The target is the Type ISP restriction-modification enzyme LLaBIII C-terminal specificity domain-containing protein from Pseudomonadota.

Target sequence: MPRIPRVKAADDFWAFSKAGRVLAALHVNYEQVEPYPVTFIRGDTSLVPPPDPERFYRVEQMKFAGKRPKLDRSTVIYNASITISGIPLEAYDYVVNGKPALEWVMERQCVKTDKASGIVNDANRYAIETVGDPVYPLRLFQRIITVSLETMKIVKALPALGDLS

Starting minibinder sequence: SESLAEQIVRKHTRDGLPFFAEYLAPVIGALERAVELARRGDDEELARLLESAAYRDYVRFIVSGVFPRRR

Computed backbone of the complex, before any changes:
Amino acid sequence: MPRIPRVKAADDFWAFSKAGRVLAALHVNYEQVEPYPVTFIRGDTSLVPPPDPERFYRVEQMKFAGKRPKLDRSTVIYNASITISGIPLEAYDYVVNGKPALEWVMERQCVKTDKASGIVNDANRYAIETVGDPVYPLRLFQRIITVSLETMKIVKALPALGDLS
Amino acid sequence: SESLAEQIVRKHTRDGLPFFAEYLAPVIGALERAVELARRGDDEELARLLESAAYRDYVRFIVSGVFPRRR
């Protein structure tokens, strides 16, 4: 149960309010966050542009490497051409409604056909039609790695309120 | 101009991150409202807000970096 700061604890209310605004700004400005420098163990992302960049960078359904129960969460098969590794496991500590933020990104940055309507929901459409850069979903994933790490860093650096009830 | 909570909803909905909009915006909105009420000295309304589920979720987020289940 959260506690209203008492007279001696008024500074804690304002310290937490300041940290909360820093975290909110981080999430507002996620597009300006440096993409986390993953290792590309499959796919030559050094080519600018690669041949057929819309196909090369197309996100369809990201998956962890390995097999259950031994999935390798540090390694993501981004598409048929690209596999990334070197994702710090602590990035999965940032959880939104019971699922790591990164796993939400994996679930939502995809191409799905709604069976009832036949409508194709395609995450690449925004990247190509509005941003003009087919790499955008890959960079978004890399940026959310950084956001996840920075969020946990800010939380852990807060003054201890270990007796909060 | 536009609050932080409003910016989160707009940008995250635009970019296909509705899980952030759904869970982050209400808790940041509760933070922004709490700060506004404290600055105004509106102690009765602040006390009601601080007992709200949204503010409780904000405190959980700030102390742990985890958004609890709401559904």

All structures and binding effects described here are computed predictions, not experimental measurements.

## Variant 1: R69M

The binder mutation R69M leaves predicted binding essentially unchanged. In the binder's C-terminal loop, arginine and methionine both only graze target N97 and G98, so the side chain probably contributes little. The starting sequence remains the working design.

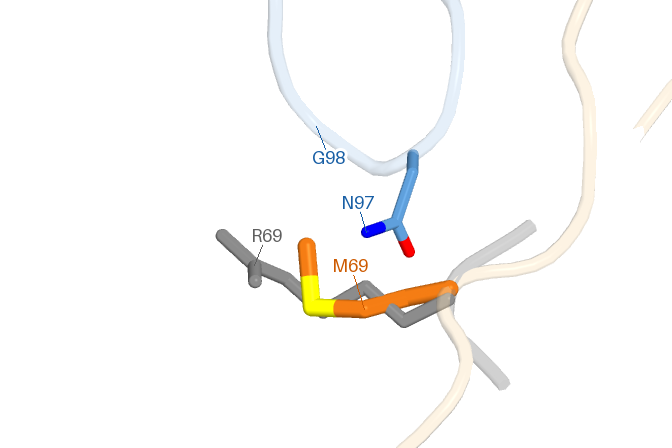
R69M beside target N97 and G98, with the old side chain in gray, the new one in orange and target residues in blue. Throughout, dashed lines are the polar contacts of just the one model drawn; a bond that most other predictions lack is treated as absent in the text.

## Variant 2: I62V/V63T/V66T

I62V/V63T/V66T is predicted to bind more tightly and becomes the working design. In binder helix 4, the smaller V62 keeps target F16 but gives up A19 and L158, while T63 settles against target F16 and L161, where valine made little contact. Loop residue T66 draws back from target V95, and binder F67 loses its backbone hydrogen bonds to target V95 and N97. Packing by T63 may outweigh these losses, but no mutation is tested alone.

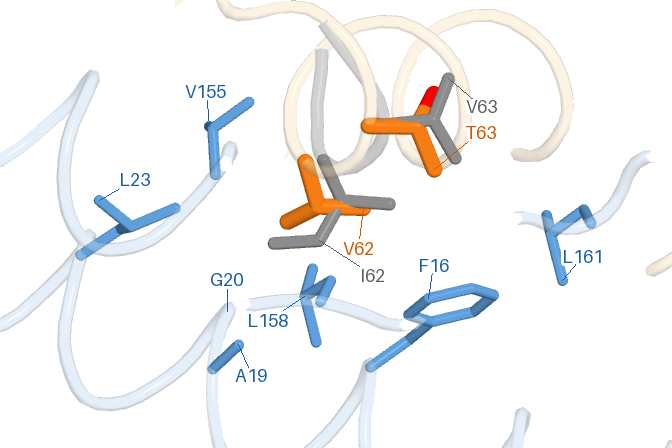
I62V and V63T with target F16, A19, L158 and L161.

## Variant 3: F61L

With F61L, the binder is predicted to bind much more weakly. The helix 4 phenylalanine rests against target L23 and Y94, whereas leucine finds no stable contact. Although still hydrophobic, leucine probably lacks the reach and flat surface of the ring. F61 stays.

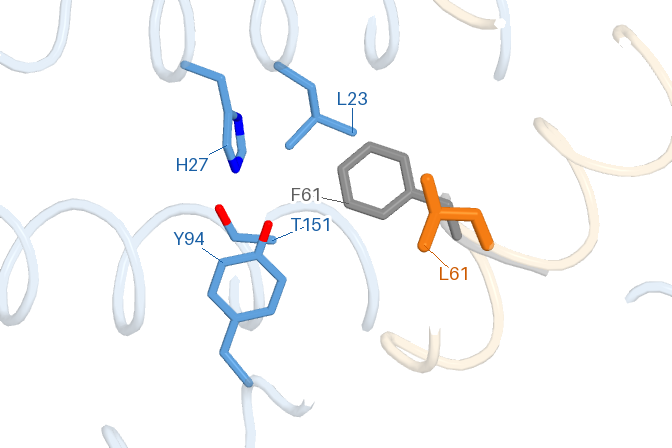
F61L with target L23, H27, Y94 and T151.

## Variant 4: H12F

H12F is predicted to tighten binding and joins the working design. In helix 1, phenylalanine gives up histidine's hydrogen bond to the backbone of target H27 but still lies against H27 and Y30. Nearby, binder I8 gains contact with target H27. A nonpolar ring may suit this aromatic patch well enough to offset the lost bond.

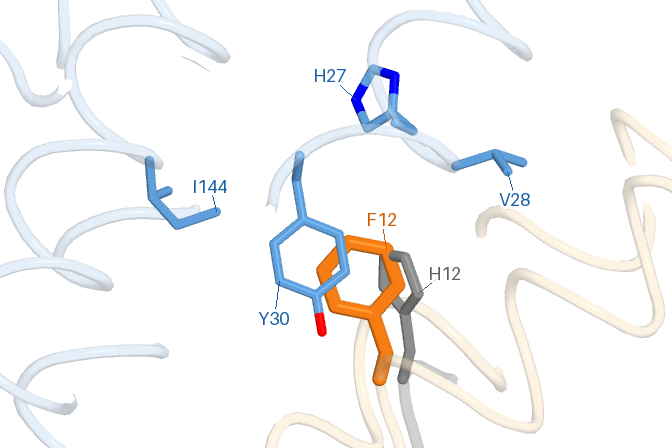
H12F with target H27, V28, Y30 and I144.

## Variant 5: L4Q/I8G

L4Q/I8G is predicted to bind far more weakly and is dropped. In the working design, L4 and I8 of helix 1 cover target V28, and I8 also meets H27. The variant cannot be placed reliably on the target, plausibly because glutamine and glycine remove this nonpolar cover and glycine destabilizes the helix.

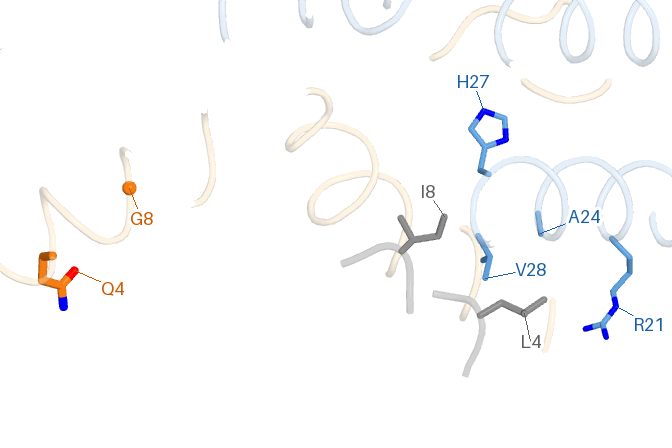
L4Q/I8G laid onto the earlier design's pose, with target A24, H27 and V28.

## Variant 6: F61M

Much weaker binding is predicted for F61M, so F61 is retained. The ring's contacts with target L23, Y94 and T151 give way to a glancing contact between methionine and V155. As with leucine, an aliphatic chain seems unable to fill the space that the ring occupies.

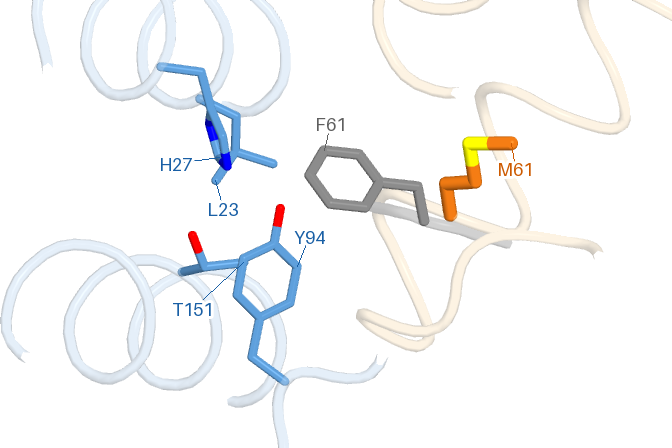
F61M with target L23, H27, Y94 and T151.

## Variant 7: L4H/D15I/Y58P

L4H/D15I/Y58P is predicted to bind much more weakly and is not kept. H4 touches target A24 and V28, but I15, at the end of helix 1, cannot make aspartate's hydrogen bonds to target Y30 and Y136. P58 loses tyrosine's contacts with target F16 and G20, and the binder shifts position. Lost hydrogen bonds and a proline within helix 4 are both plausible causes.

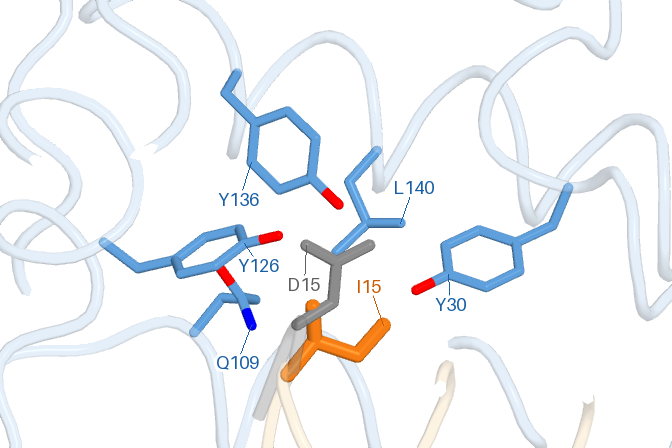
D15I with target Y30, Q109, Y136 and L140.

## Variant 8: F20Y/V62L/R70K

Predicted binding weakens sharply with F20Y/V62L/R70K, and the working design stands. In helix 2, Y20 keeps target A101 but exchanges H27 and Y94 for V96. L62 adds target A19 as its neighbor T63 loses target F16, and loop position 70 loses a backbone hydrogen bond to target N97. The added hydroxyl or the bulkier leucine may disturb the fit, though their effects cannot be separated.

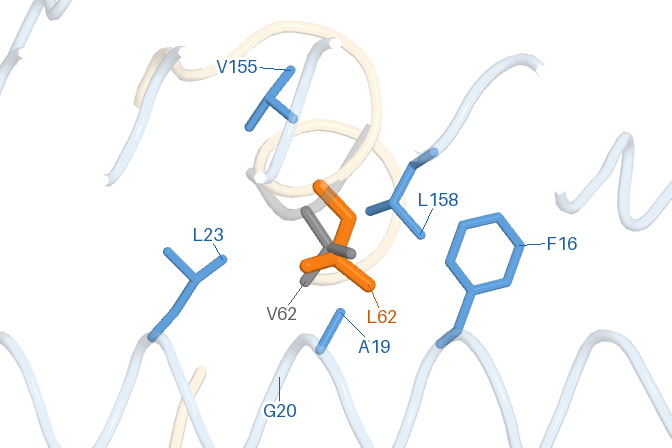
V62L with target F16, A19 and L158.

## Variant 9: F61L

F61L, now in a design carrying H12F, is again predicted to bind far more weakly and is discarded. Leucine only brushes target V155, leaving L23, Y94 and T151 without the ring's packing. The repeat supports a need for an aromatic side chain here.

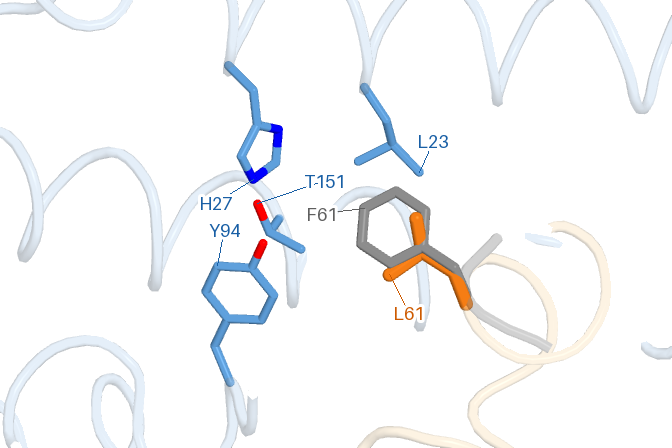
F61L with target L23, H27, Y94 and T151.

## Variant 10: F19V

The F19V variant is predicted to bind more tightly and becomes the working design. Near the start of helix 2, valine keeps target W104 but releases V96 and A101. Binder F20 gains target W104 and V105 while leaving Y94, which suggests that the smaller residue lets the adjacent ring seat better.

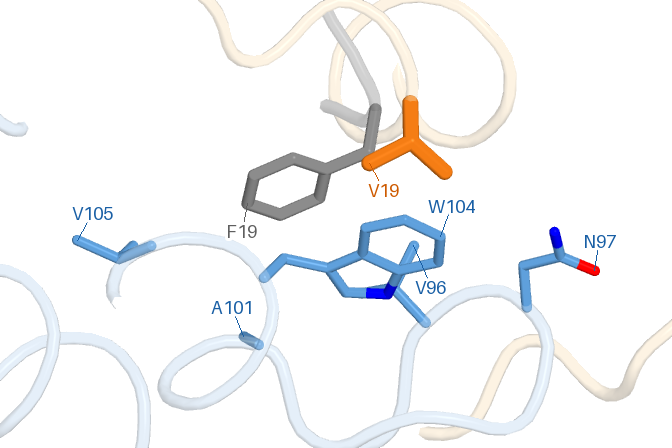
F19V with target V96, A101, W104 and V105.

## Variant 11: L4F/Y23N

Tighter binding is predicted for L4F/Y23N, and both mutations are carried forward. F4 spans target A24 and V28, where leucine reached only V28. In helix 2, N23 keeps target V96 but loses tyrosine's packing and hydrogen bond with N97, which binder V19 now touches. Broader nonpolar cover by F4 may help, but the gain belongs to the pair.

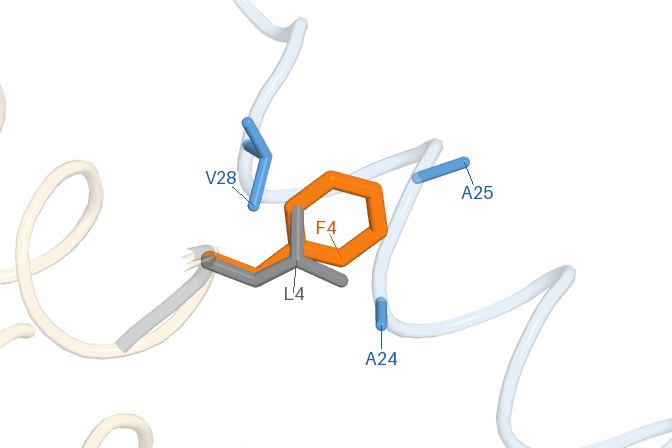
L4F with target A24, A25 and V28.

## Variant 12: Y58L

Y58L is predicted to bind about as tightly as the working design, which keeps Y58. Leucine still lies against target F16 but loses the hydrogen bond to its backbone and the contact with G20. Binder F67 regains backbone hydrogen bonds to target V95 and N97, which may compensate.

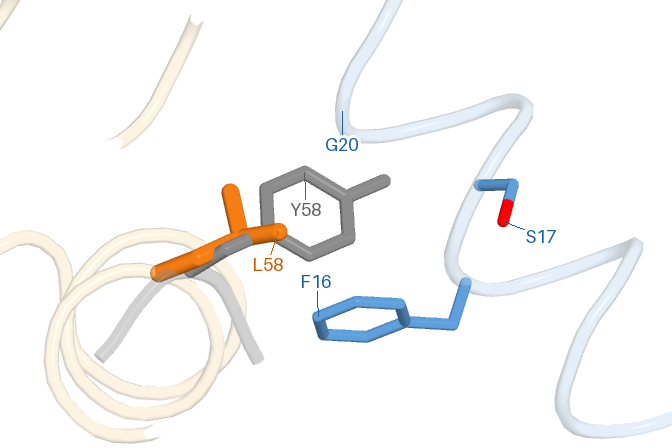
Y58L with target F16, S17 and G20.

## Variant 13: V19F

The reversion V19F is predicted to bind more weakly, so V19 stays. Phenylalanine recovers target V96 and A101, but in the preceding binder loop G16 loses its backbone hydrogen bond to target R108, and L17 leaves target W104. A large ring here again appears to compromise its neighbors' contacts.

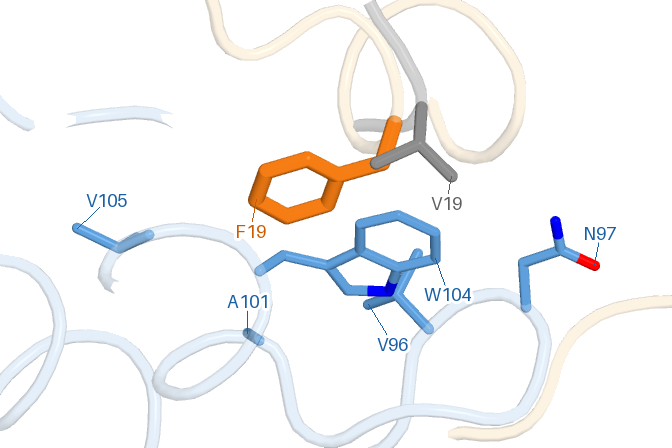
V19F with target V96, N97, A101 and W104.

## Variant 14: V19L/S64G

With V19L/S64G, the binder is predicted to bind far more weakly, and neither mutation is kept. V19 had contacted target N97 and W104, while S64 only skimmed M152 and V155. No dependable complex emerges for the variant, so crowding by leucine and loosening of helix 4 by glycine remain conjectures.

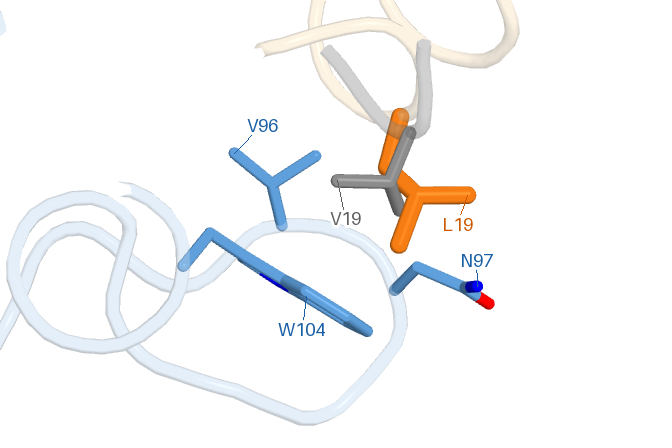
V19L with target V96, N97 and W104.

## Variant 15: L24F/I28V/R69Q

L24F/I28V/R69Q is predicted to bind much more weakly and is set aside. In helix 2, F24 and V28 retain their positions' contacts with target H27 and A24, respectively, and Q69 only grazes N97. Binder I8 loses target H27 and binder F20 loses target V105, but these modest changes do not clearly explain so large a drop.

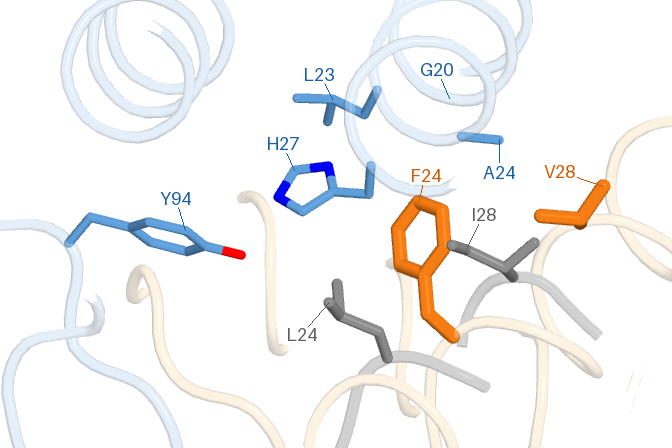
L24F and I28V with target L23, A24 and H27.

## Variant 16: G16D/Y58V

Far weaker binding is predicted for G16D/Y58V, leaving the working design unchanged. Beforehand, the G16 backbone hydrogen-bonds to target R108 and Y58 meets target F16 and G20; afterward, the binder's placement is uncertain. The loop may need glycine's flexibility, or the beta-branched valine may suit helix 4 poorly.

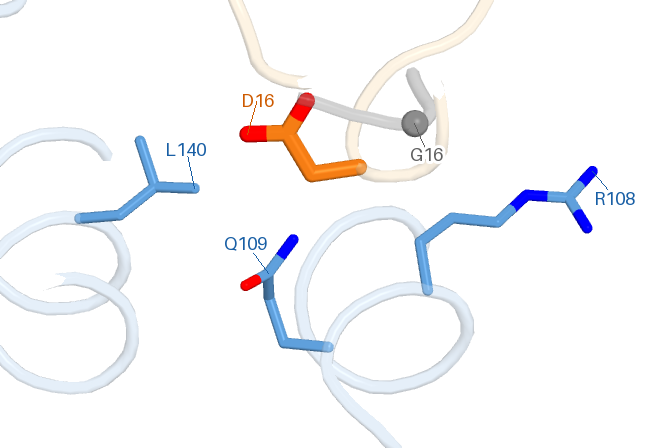
G16D with target R108, Q109 and L140.

## Variant 17: F12I/A38K/R69K

F12I/A38K/R69K is predicted to bind much more weakly and is not adopted. In the working design, F12 lies against target Y30, A38 of helix 2 sits against target F13 and W14, and R69 has no lasting contact. The variant has no reliable bound arrangement. Losing the ring at 12 or forcing a long, charged lysine against aromatic residues at 38 could be responsible.

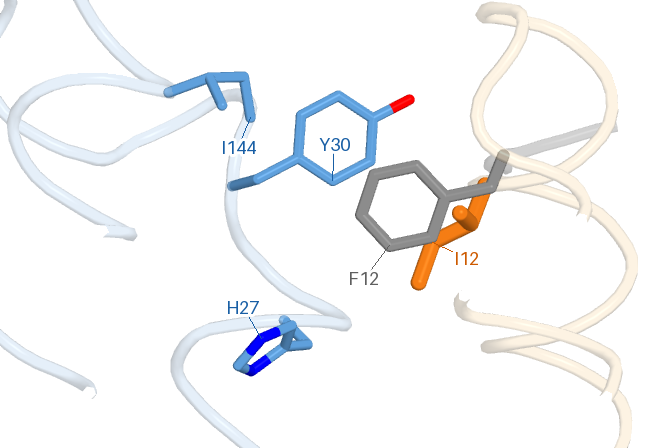
F12I with target H27, Y30 and I144.

## Final design

The best design is variant 11, carrying L4F/H12F/F19V/Y23N/I62V/V63T/V66T. It is predicted to bind far more tightly than the starting design, with a confidently modelled interface.

Final sequence: SESFAEQIVRKFTRDGLPVFAENLAPVIGALERAVELARRGDDEELARLLESAAYRDYVRFVTSGTFPRRR

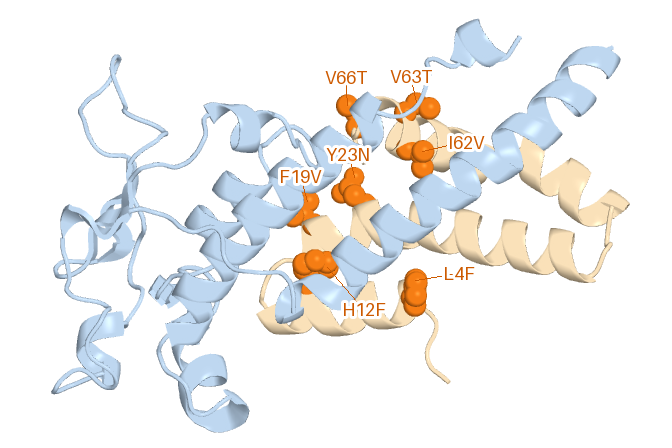
The final complex, with the target in pale blue, the binder in pale orange and side chains that differ from the start as orange spheres.

## What the predictions favor

The predictions favor a largely nonpolar binding face with side chains sized to each site. The clearest preference is for binder F61 against target L23, Y94 and T151. Phenylalanine is also favored over histidine at binder position 12, beside target Y30. Position 19 does better with valine than phenylalanine, apparently letting binder F20 reach target W104 and V105.

Support for other positions comes from combined mutations and modelled contacts. It favors nonpolar F4 and I8 over target V28, a small A38 against target F13 and W14, and compact V62 and T63 at target F16. Polar anchoring comes from binder D15, bonded to target Y30 and Y136, the G16 backbone at target R108, and K11 and R14, which form salt bridges with target E31.

Methionine at binder position 69 and leucine at 58 are tolerated without predicted gain. The predictions argue against leucine or methionine at 61 and a large ring at 19. More tentatively, they disfavor introducing glycine or proline into the helices, removing the D15 hydrogen bonds, and placing polar or charged side chains on the target's nonpolar patches.